The site on this target, a nuclear transport factor 2 family protein from Micrococcales, poses a problem of mixed chemistry. A tryptophan and an isoleucine sit on a helix among amides and charges of both signs, and nearby runs a proline-rich stretch carrying a leucine and a phenylalanine. A binder has to cover the greasy patches without leaving their polar neighbours short of partners.

Target sequence: MDYEGAKQNFIWNLSRPEPEASEVYTDDAVVEFPQSGERFVGKENFIPWRSAYPLETYFELLSVRGEGDTWIIEGRAGYEGTESMPFVDIHHYRGDKIDRESIYMGGAFPPADDRVPYADRSPAEPTPGLPFKIRGGG

Starting design, a 66-residue minibinder: LTLEQRIILVMNLIEFIEELIEEFMESDEANDPEAIEELMEQVKELIEIIEEVLESIIEELEEEAQ

Modelled complex:
């Protein structure tokens, strides 16, 4: 897998309705959320809840990095008009398709008082050239 | 992605640009020069991605023509 293919697969995955979105996965793919301990083994176990998003969401793609068969996506996810949540999405590829995905999501937290003097808090993008919003889910 | 999926992706991104502009024009921000500039930057970024996807399609078609 290369940079352009991994980026295109991610955009497809977030912008197409199910089951088309999940065409980028192998049938036996494992999707997991390490923070909750949830593992969904096979498309039949994650397409249903991916199809059932209750509210319109959008995604910002901040970076795509990797080499070989492991690709890491950084982004933000949220609803229109609400504070977005950062995420890290780790894809492992078997050929041209994702066979394993680990998703880490986080909320905003305030700056630490003892770090404020050292921090640059201007609104700079972590990785220039990729920020955009696409509508997620159905 | 397959060639067909990349074509669909381009069409999807164009539709998304249209929706962004339409929603912006209906918002209270449509008269704010700073908000207009932010929208223009988002549209530019989306167009660059469309161009990248189109280039990958063209490269594949040129390889098939050999």
């Amino acid at each position: 897998m290369d940079y352009e293919g991994a980026k295109q697969n991610f955009i497809w995955n977030l912008s197409r309705p199910e089951p088309e979105a999940s065409e980028v996965y192998t049938d036996d793919a494992v999707v997991e959320f390490p923070q909750s301990g949830e593992r969904f083994v096979g498309k039949e176990n994650f397409i249903p809840w991916r199809s059932a998003y209750p509210l319109e969401t959008y995604f910002e793609l901040l970076s795509v990095r990797g080499e070989g068969d492991t690709w890491i996506i950084e982004g933000r996810a949220g609803y229109e008009g609400t504070e977005s949540m950062p995420f890290v999405d780790i894809h492992h590829y078997r050929g041209d398709k994702i066979d394993r995905e680990s998703i880490y999501m986080g909320g905003a937290f305030p700056p630490a008082d003892d770090r404020v003097p050292y921090a640059d808090r201007s609104p700079a993008e972590p990785t220039p050239g990729l920020p955009f919003k696409i509508r997620g889910g159905g | 992605l397959t060639l067909e999926q990349r074509i669909i992706l381009v069409m999807n991104l164009i539709e998304f640009i249209e929706e962004l502009i339409e929603e912006f024009m209906e918002s209270d921000e449509a008269n704010d020069p700073e908000a207009i500039e932010e929208l223009m930057e988002q549209v530019k970024e989306l167009i660059e991605i469309i161009e990248e996807v189109l280039e990958s399609i063209i490269e594949e078609l040129e390889e098939e023509a050999q």

Nothing here comes from an assay: all structures and all effects on binding are computed. Each variant is made from the best design so far, called the reference, which at first is the starting design. Its changes carry forward only if it becomes the new reference. Target residues are labelled as such; all others belong to the binder.

## Variant 1

Against the reference, L1M, I8V and F16V are predicted to leave a far poorer binder, with no reliable docking. In the reference, L1 at the N-terminus and I8 in helix 1 both lie against target W12, while F16 rests on target K133, I134 and R135. Both valines remove hydrophobic bulk, which may loosen helix 1 at separate points.

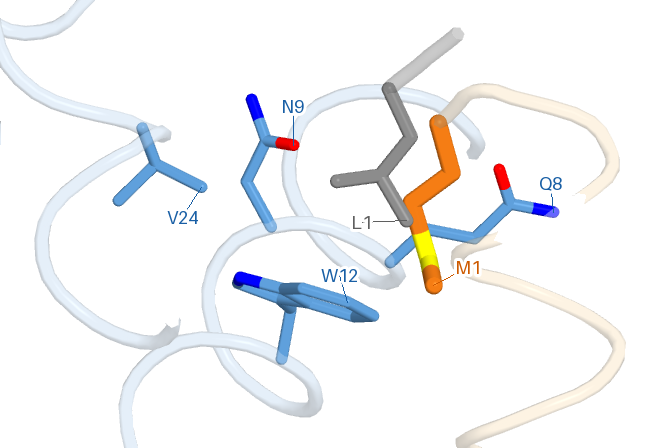
L1M near target Q8, N9 and W12, with the old side chain gray, the new one orange and target residues blue. In every panel, a dashed line is a polar contact in that particular model; the text counts only contacts that most of the models share.

## Variant 2

Under L1R, Q5R, L13P and L46E, predicted affinity drops sharply, and no dependable pose remains. Charges replace the leucines that cover target W12 and F132, and proline interrupts the backbone hydrogen bonding of helix 1. Any of these could mask the effect of changing Q5, which hydrogen-bonds to target E23.

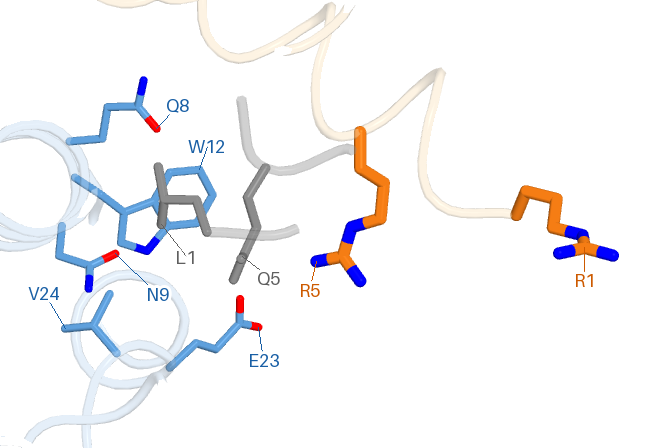
L1R and Q5R laid onto the reference pose, near target Q8, W12 and E23.

## Variant 3

For the variant with L9G, L13M, E19D and I49L, computed affinity falls far below the reference. The model cannot place it with confidence. L9 normally fits against target Q8, I11 and W12; glycine gives up that packing and is a poor helix former. E19D also shortens the side chain that forms a salt bridge with target R135, and I49L reshapes the contact with target K7, I11 and F132.

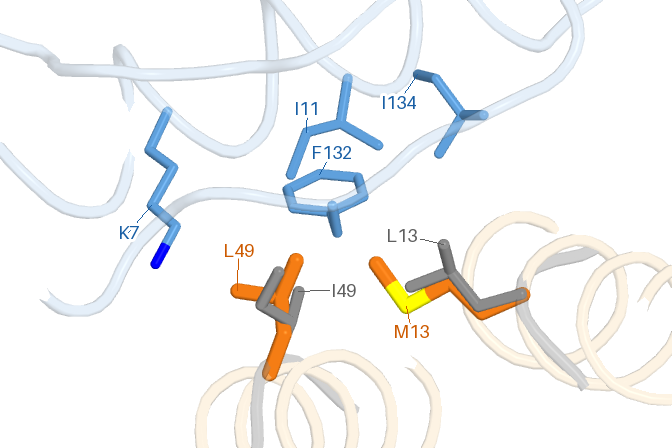
I49L and L13M superimposed on the reference pose, with target K7, I11, F132 and I134.

## Variant 4

According to the prediction, F16L, Q42E, I49K and E52I make the binder much worse at holding the target, and its position becomes uncertain. In helix 2, I49 packs against target K7 and E52 pairs with its charge. The variant removes that acid and puts a lysine nearby, plausibly turning attraction into repulsion. It also loses the ring of F16.

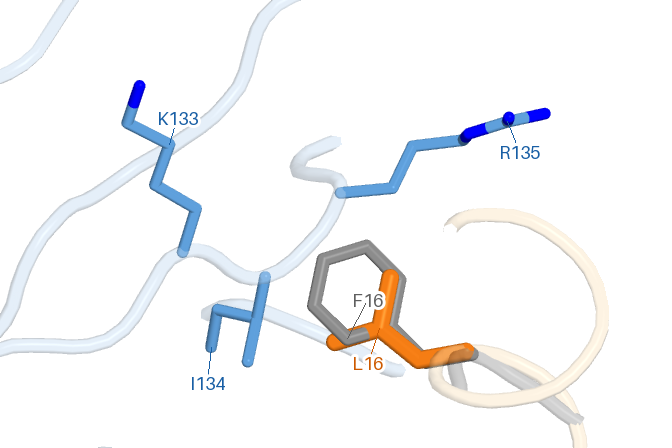
F16L overlaid on the reference pose, beside target K133, I134 and R135.

## Variant 5

With L1F, L9Q and N12V, affinity is estimated to be far lower than that of the reference. No convincing complex emerges. Glutamine puts a polar group where L9 meets target I11 and W12, and valine cannot make the hydrogen bonds from N12 to target S15 and R16. Whether phenylalanine fits at position 1 cannot be separated from these losses.

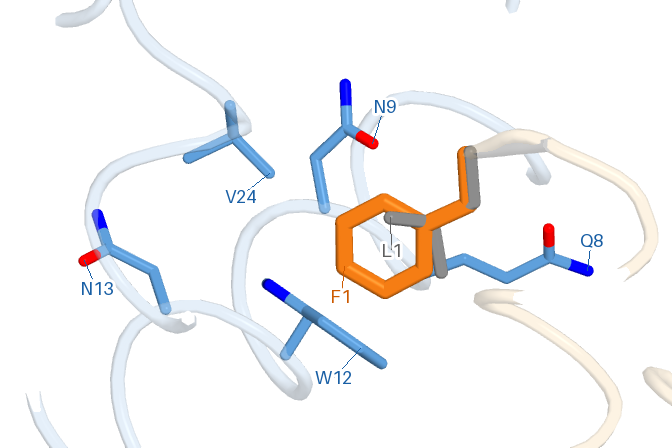
L1F laid onto the reference pose, near target Q8, N9 and W12.

## Variant 6

After Q5H, R6L, N12T and L46Y, the binder is expected to hold on about as tightly as the reference, which stays in place. H5 preserves the contact with target W12 and the hydrogen bond to target E23. T12 still bonds to target R16 but not S15, and L6 only grazes target Q8, where R6 packed.

Y46 trades leucine's contact with target F132 for packing on target P131 and a hydrogen bond to the backbone of target K133. Elsewhere, binder E23 loses its salt bridge to target R135, while I49 gains contact with target G129. Gains and losses appear to cancel.

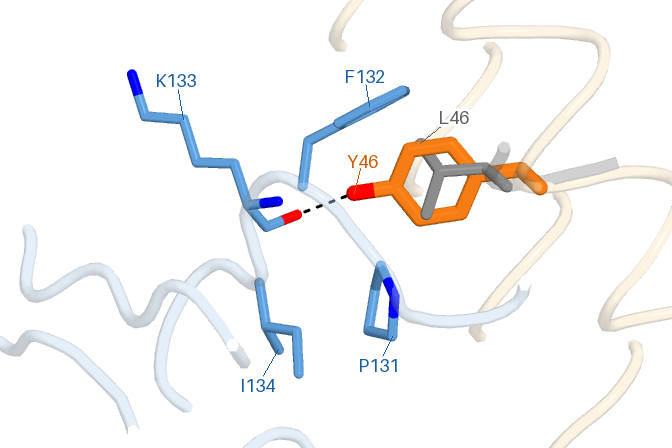
L46Y with target P131, F132 and K133.

## Variant 7

Against the reference, L20K, E38Y, E45L and S56T are predicted to give a better binder, and this becomes the new reference. E45 in helix 2 only skirted target residues G129 to F132, whereas L45 settles against target P128. A nonpolar side chain suits a proline ring, so this is a plausible source of the gain, though it is not isolated.

T56 keeps serine's hydrogen bond to target Q8, K20 brushes target P131, and Y38 makes no lasting contact. R6 gains a hydrogen bond to target Q8, and E19 loses its salt bridge to target R135. In this pose, L46 and I49 lie on target L130, and F16 on target P131.

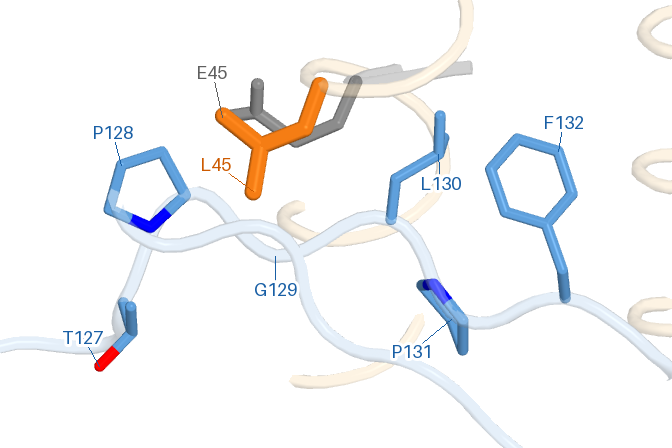
E45L beside the target stretch from T127 to F132, including P128.

## Variant 8

Under Q42N, L46G and V53A, modelled affinity moves downward. All three shorten side chains in helix 2. G46 loses leucine's packing on target L130, and A53 scarcely reaches target Q8, which valine covered. N42 adds only a glancing contact with target P131, and L1 loses its hold on target N9. Reduced packing is the likely cost, even though L9 gains contact with target Q8.

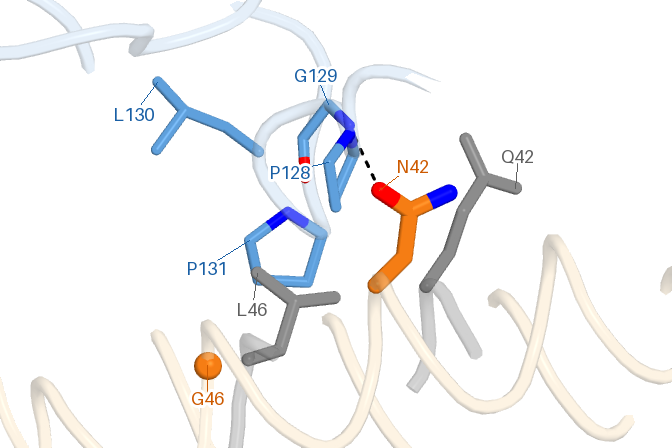
Q42N and L46G near target G129, L130 and P131.

## Variant 9

For L1E, I8Q, L13I and E52Q together, predicted affinity falls steeply, and the model finds no trustworthy pose. The hydrophobic L1 and I8, both against target W12, become charged and polar, a poor match for an indole face. E52Q removes a like-charge approach to target E4, but also gives up the salt bridge to target K7.

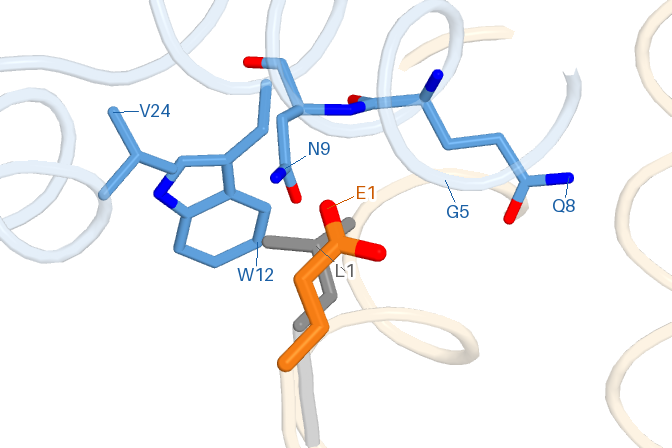
L1E superimposed on the reference pose, near target Q8, N9 and W12.

## Variant 10

According to the prediction, L9V, N12H and L45R make the binder far worse at holding the target. Its docking is unresolved. Valine may be too short to replace L9 against target I11 and W12. Histidine alters the side chain that hydrogen-bonds to target R16, and arginine brings a charge to the spot where L45 meets target P128.

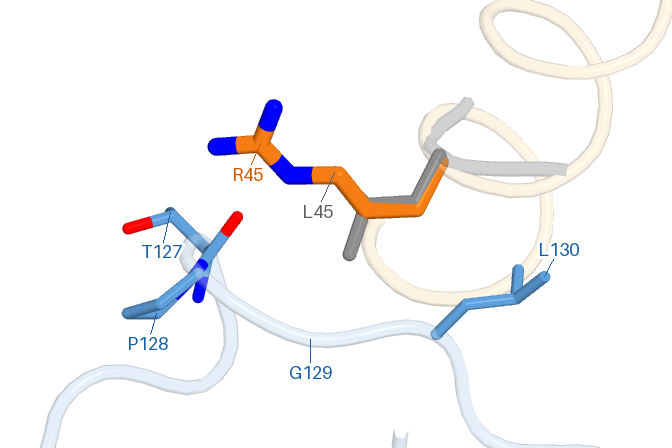
L45R with target T127, P128, G129 and L130.

## Variant 11

With L13R, F16L and L45M, affinity is estimated to be much lower than the reference's, with no well-defined binding mode. L13 makes only light contact with target I11 and F132, but arginine would bring a charge close to both. F16L takes an aromatic ring off target P131, the kind of partner proline often favors. L45M is a milder substitution beside target P128.

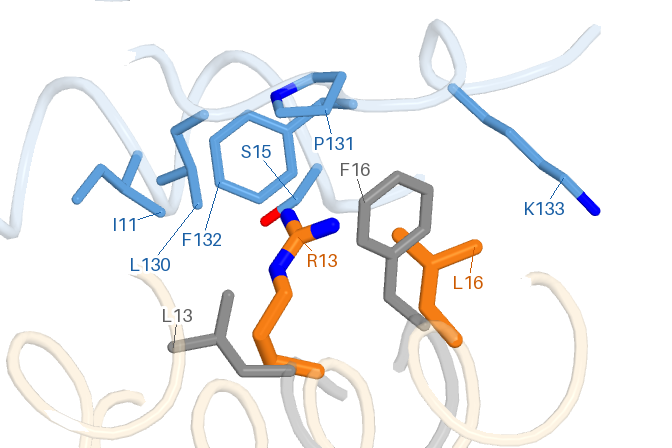
L13R and F16L overlaid on the reference pose, with target I11, P131 and F132.

## Variant 12

After L1P, R6G, I8Q and L46S, the binder is expected to hold on far more loosely than the reference. The model cannot settle on a pose. The changes remove or reshape the packing of L1 and I8 on target W12, the hydrogen bond from R6 to target Q8, and the packing of L46 on target L130. Both helices probably lose support.

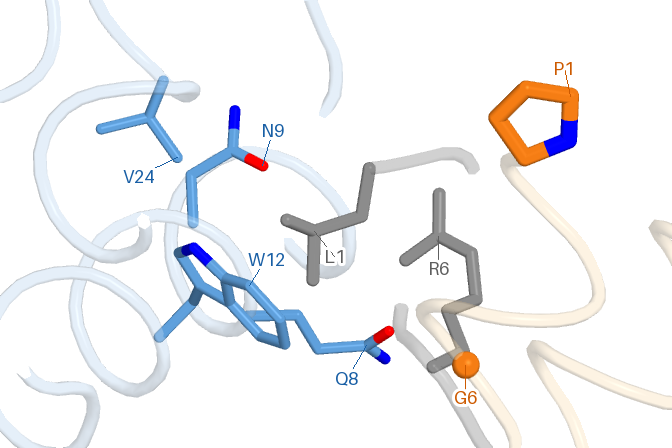
L1P and R6G laid onto the reference pose, near target Q8, N9 and W12.

## Variant 13

Against the reference, L13N, E19K, E23A and E52Q are predicted to leave a much poorer binder that lacks a credible pose. L13, E19 and binder E23 are all marginal to the interface, so the old contacts explain little beyond the loss of E52's salt bridge to target K7. Removing three acids and adding a lysine also makes the binder less negative, which could matter near target K7 and K133.

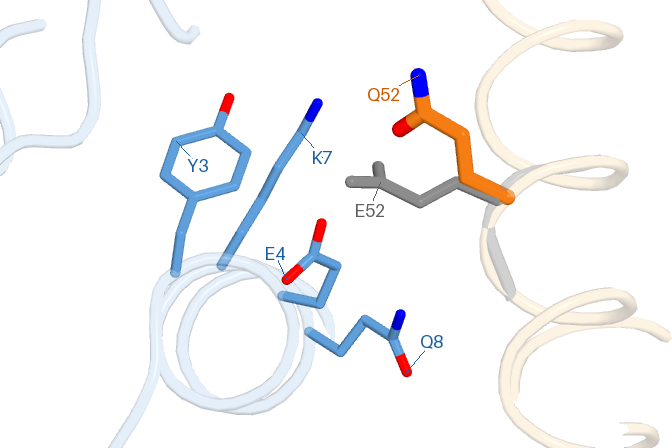
E52Q superimposed on the reference pose, with target E4 and K7.

## Variant 14

Under R6Q, Q42R and L45E, computed affinity moves downward. Q6 keeps the hydrogen bond to target Q8, R42 gains packing on target P131, and E45 still lies against target P128, while L1 stops packing on target N9. The contacts do not clearly account for the decline. Returning glutamate to position 45 is consistent with a preference for leucine there, but does not prove it.

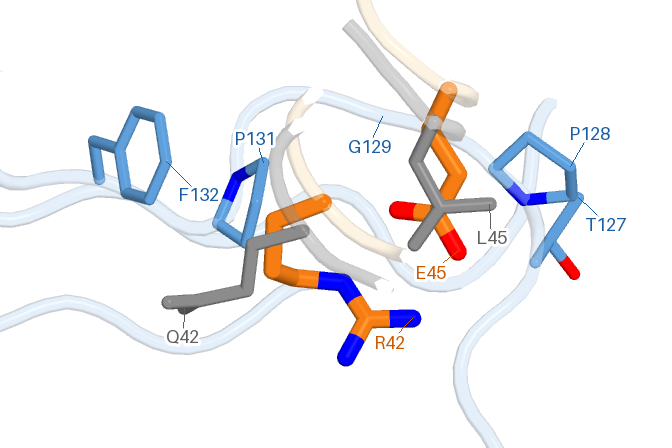
L45E and Q42R near target P128, G129 and P131.

## Variant 15

For the variant with L1F, E19Q and V53P, predicted affinity falls a long way, and its placement is unreliable. Proline is likely to distort helix 2 just where V53 meets target Q8. Phenylalanine must also fit where L1 lies against target Q8, N9 and W12. E19 has only a faint contact with target K133 to lose.

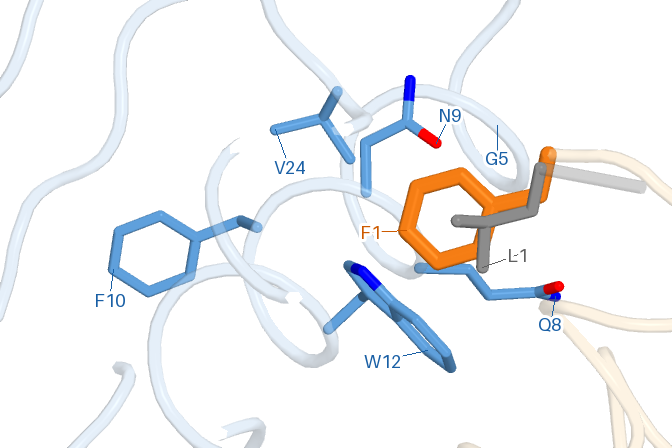
L1F overlaid on the reference pose, beside target Q8, N9 and W12.

## Variant 16

According to the prediction, I8Y, E23M and Q42I make the binder much worse at holding the target, leaving no firm pose. Of the replaced residues, only I8 has substantial contacts, against target W12 and R16. Tyrosine may be too large for that space, although the other changes could contribute by putting greasy side chains in place of polar ones.

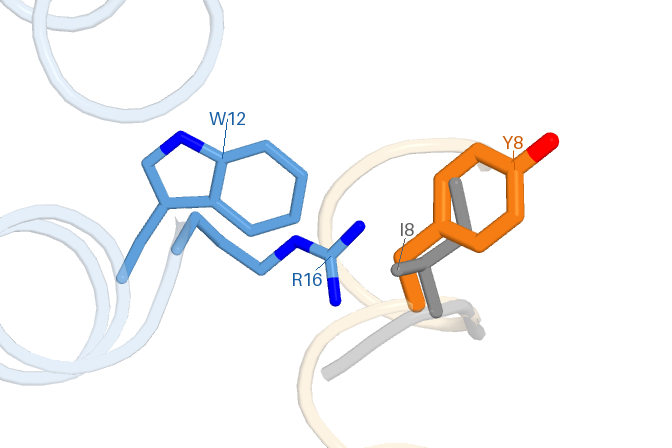
I8Y laid onto the reference pose, with target W12 and R16.

## Variant 17

With Q5L, L46R and I49V, affinity is estimated to be far below that of the reference, and the complex is poorly determined. Leucine cannot make the hydrogen bond from Q5 to target E23. Arginine places a charge where L46 covers target L130, and valine trims the side chain that spans target K7, I11 and L130 without adding a polar group.

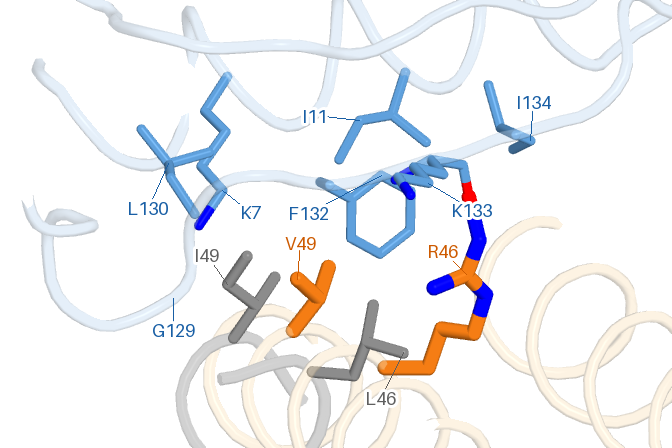
I49V and L46R with target K7, I11 and L130.

## Variant 18

After L1I, L9M, E52F and V53I, the binder is expected to hold on much more loosely than the reference. No pose is well supported. Three changes stay hydrophobic but alter the shapes presented to target Q8, I11 and W12. The sharpest chemical change is E52F, which deprives target K7 of its salt bridge.

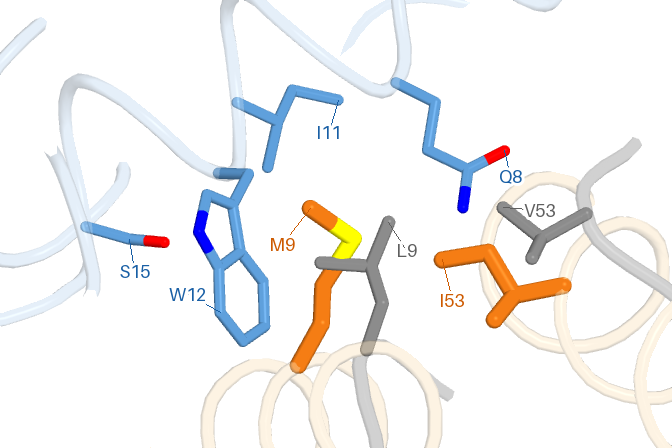
L9M and V53I near target Q8, I11 and W12.

## Variant 19

Against the reference, Q5R, N12F and I49T are predicted to give a far better binder, which becomes the new reference. R5 keeps glutamine's packing on target W12 and turns the hydrogen bond to target E23 into a salt bridge. Q5R also appears in variant 2, where the accompanying changes presumably outweigh any benefit.

F12 gives up the hydrogen bond to target R16 and instead packs on target S15 and F132, linking the target's helix to its proline-rich stretch. T49 no longer packs on target I11, but stays on target L130 and hydrogen-bonds to target K7, a suitable compromise at a border between nonpolar and charged surface.

Elsewhere, Y38 gains a hydrogen bond to target E60 and L9 regains target Q8. L1 loses target N9, I8 loses target R16, and E34 nears the like charge of target E125. The improvement belongs to the three changes together.

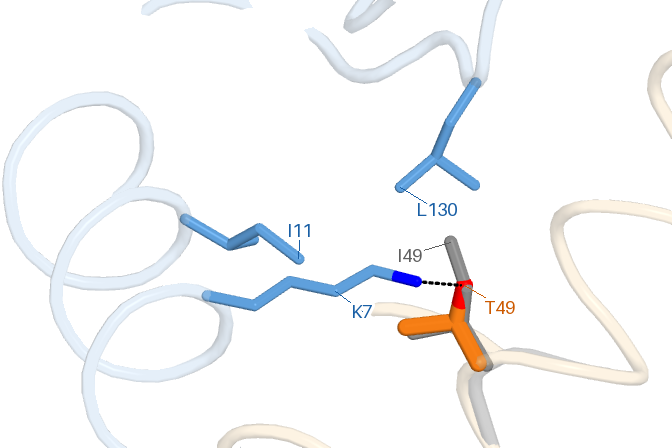
I49T with target K7, I11 and L130.

## What the target wants

The best design is variant 19, predicted to bind far better than the starting design and with a confidently modelled interface. It carries Q5R, N12F, L20K, E38Y, E45L, I49T and S56T.

Final sequence: LTLERRIILVMFLIEFIEEKIEEFMESDEANDPEAIEYLMEQVKLLIETIEEVLETIIEELEEEAQ

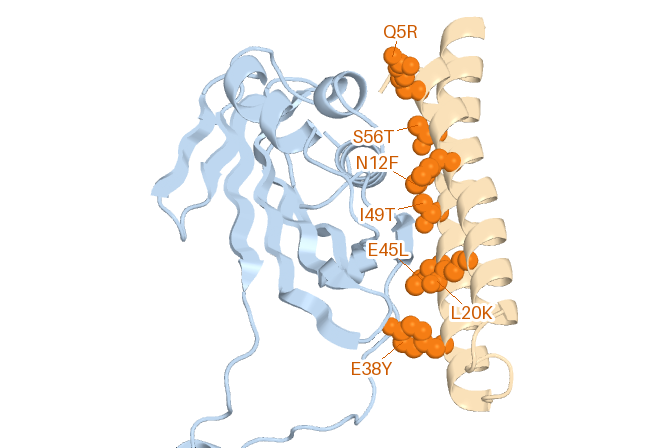
The whole final complex, with the target pale blue, the binder pale orange and side chains that differ from the start as orange spheres.

Along the target's helix, the predictions favor aliphatic side chains: L1 and I8 on target W12, and L9 on target Q8 and I11. Along the proline-rich stretch, they favor aromatic F12 and F16 against target F132 and P131, with L45 and L46 covering target L130. Position 46 has some latitude, since a variant with tyrosine there holds level.

Around this packing, the favored design supplies matched polar partners: R5 for target E23, T49 and E52 for target K7, and Y38 and Q42 for target E60. Target Q8 is hydrogen-bonded by R6 and T56 and covered by V53.

The predictions argue against proline within the helices, glycine at packing positions, charges in place of L1 or L46, and loss of the acid at position 52. Every variant altering L1, I8, L9, L13 or F16 also fares far worse, even with conservative substitutions. Because changes always come in groups, these preferences are inferences about combinations, and no single residue's contribution is established.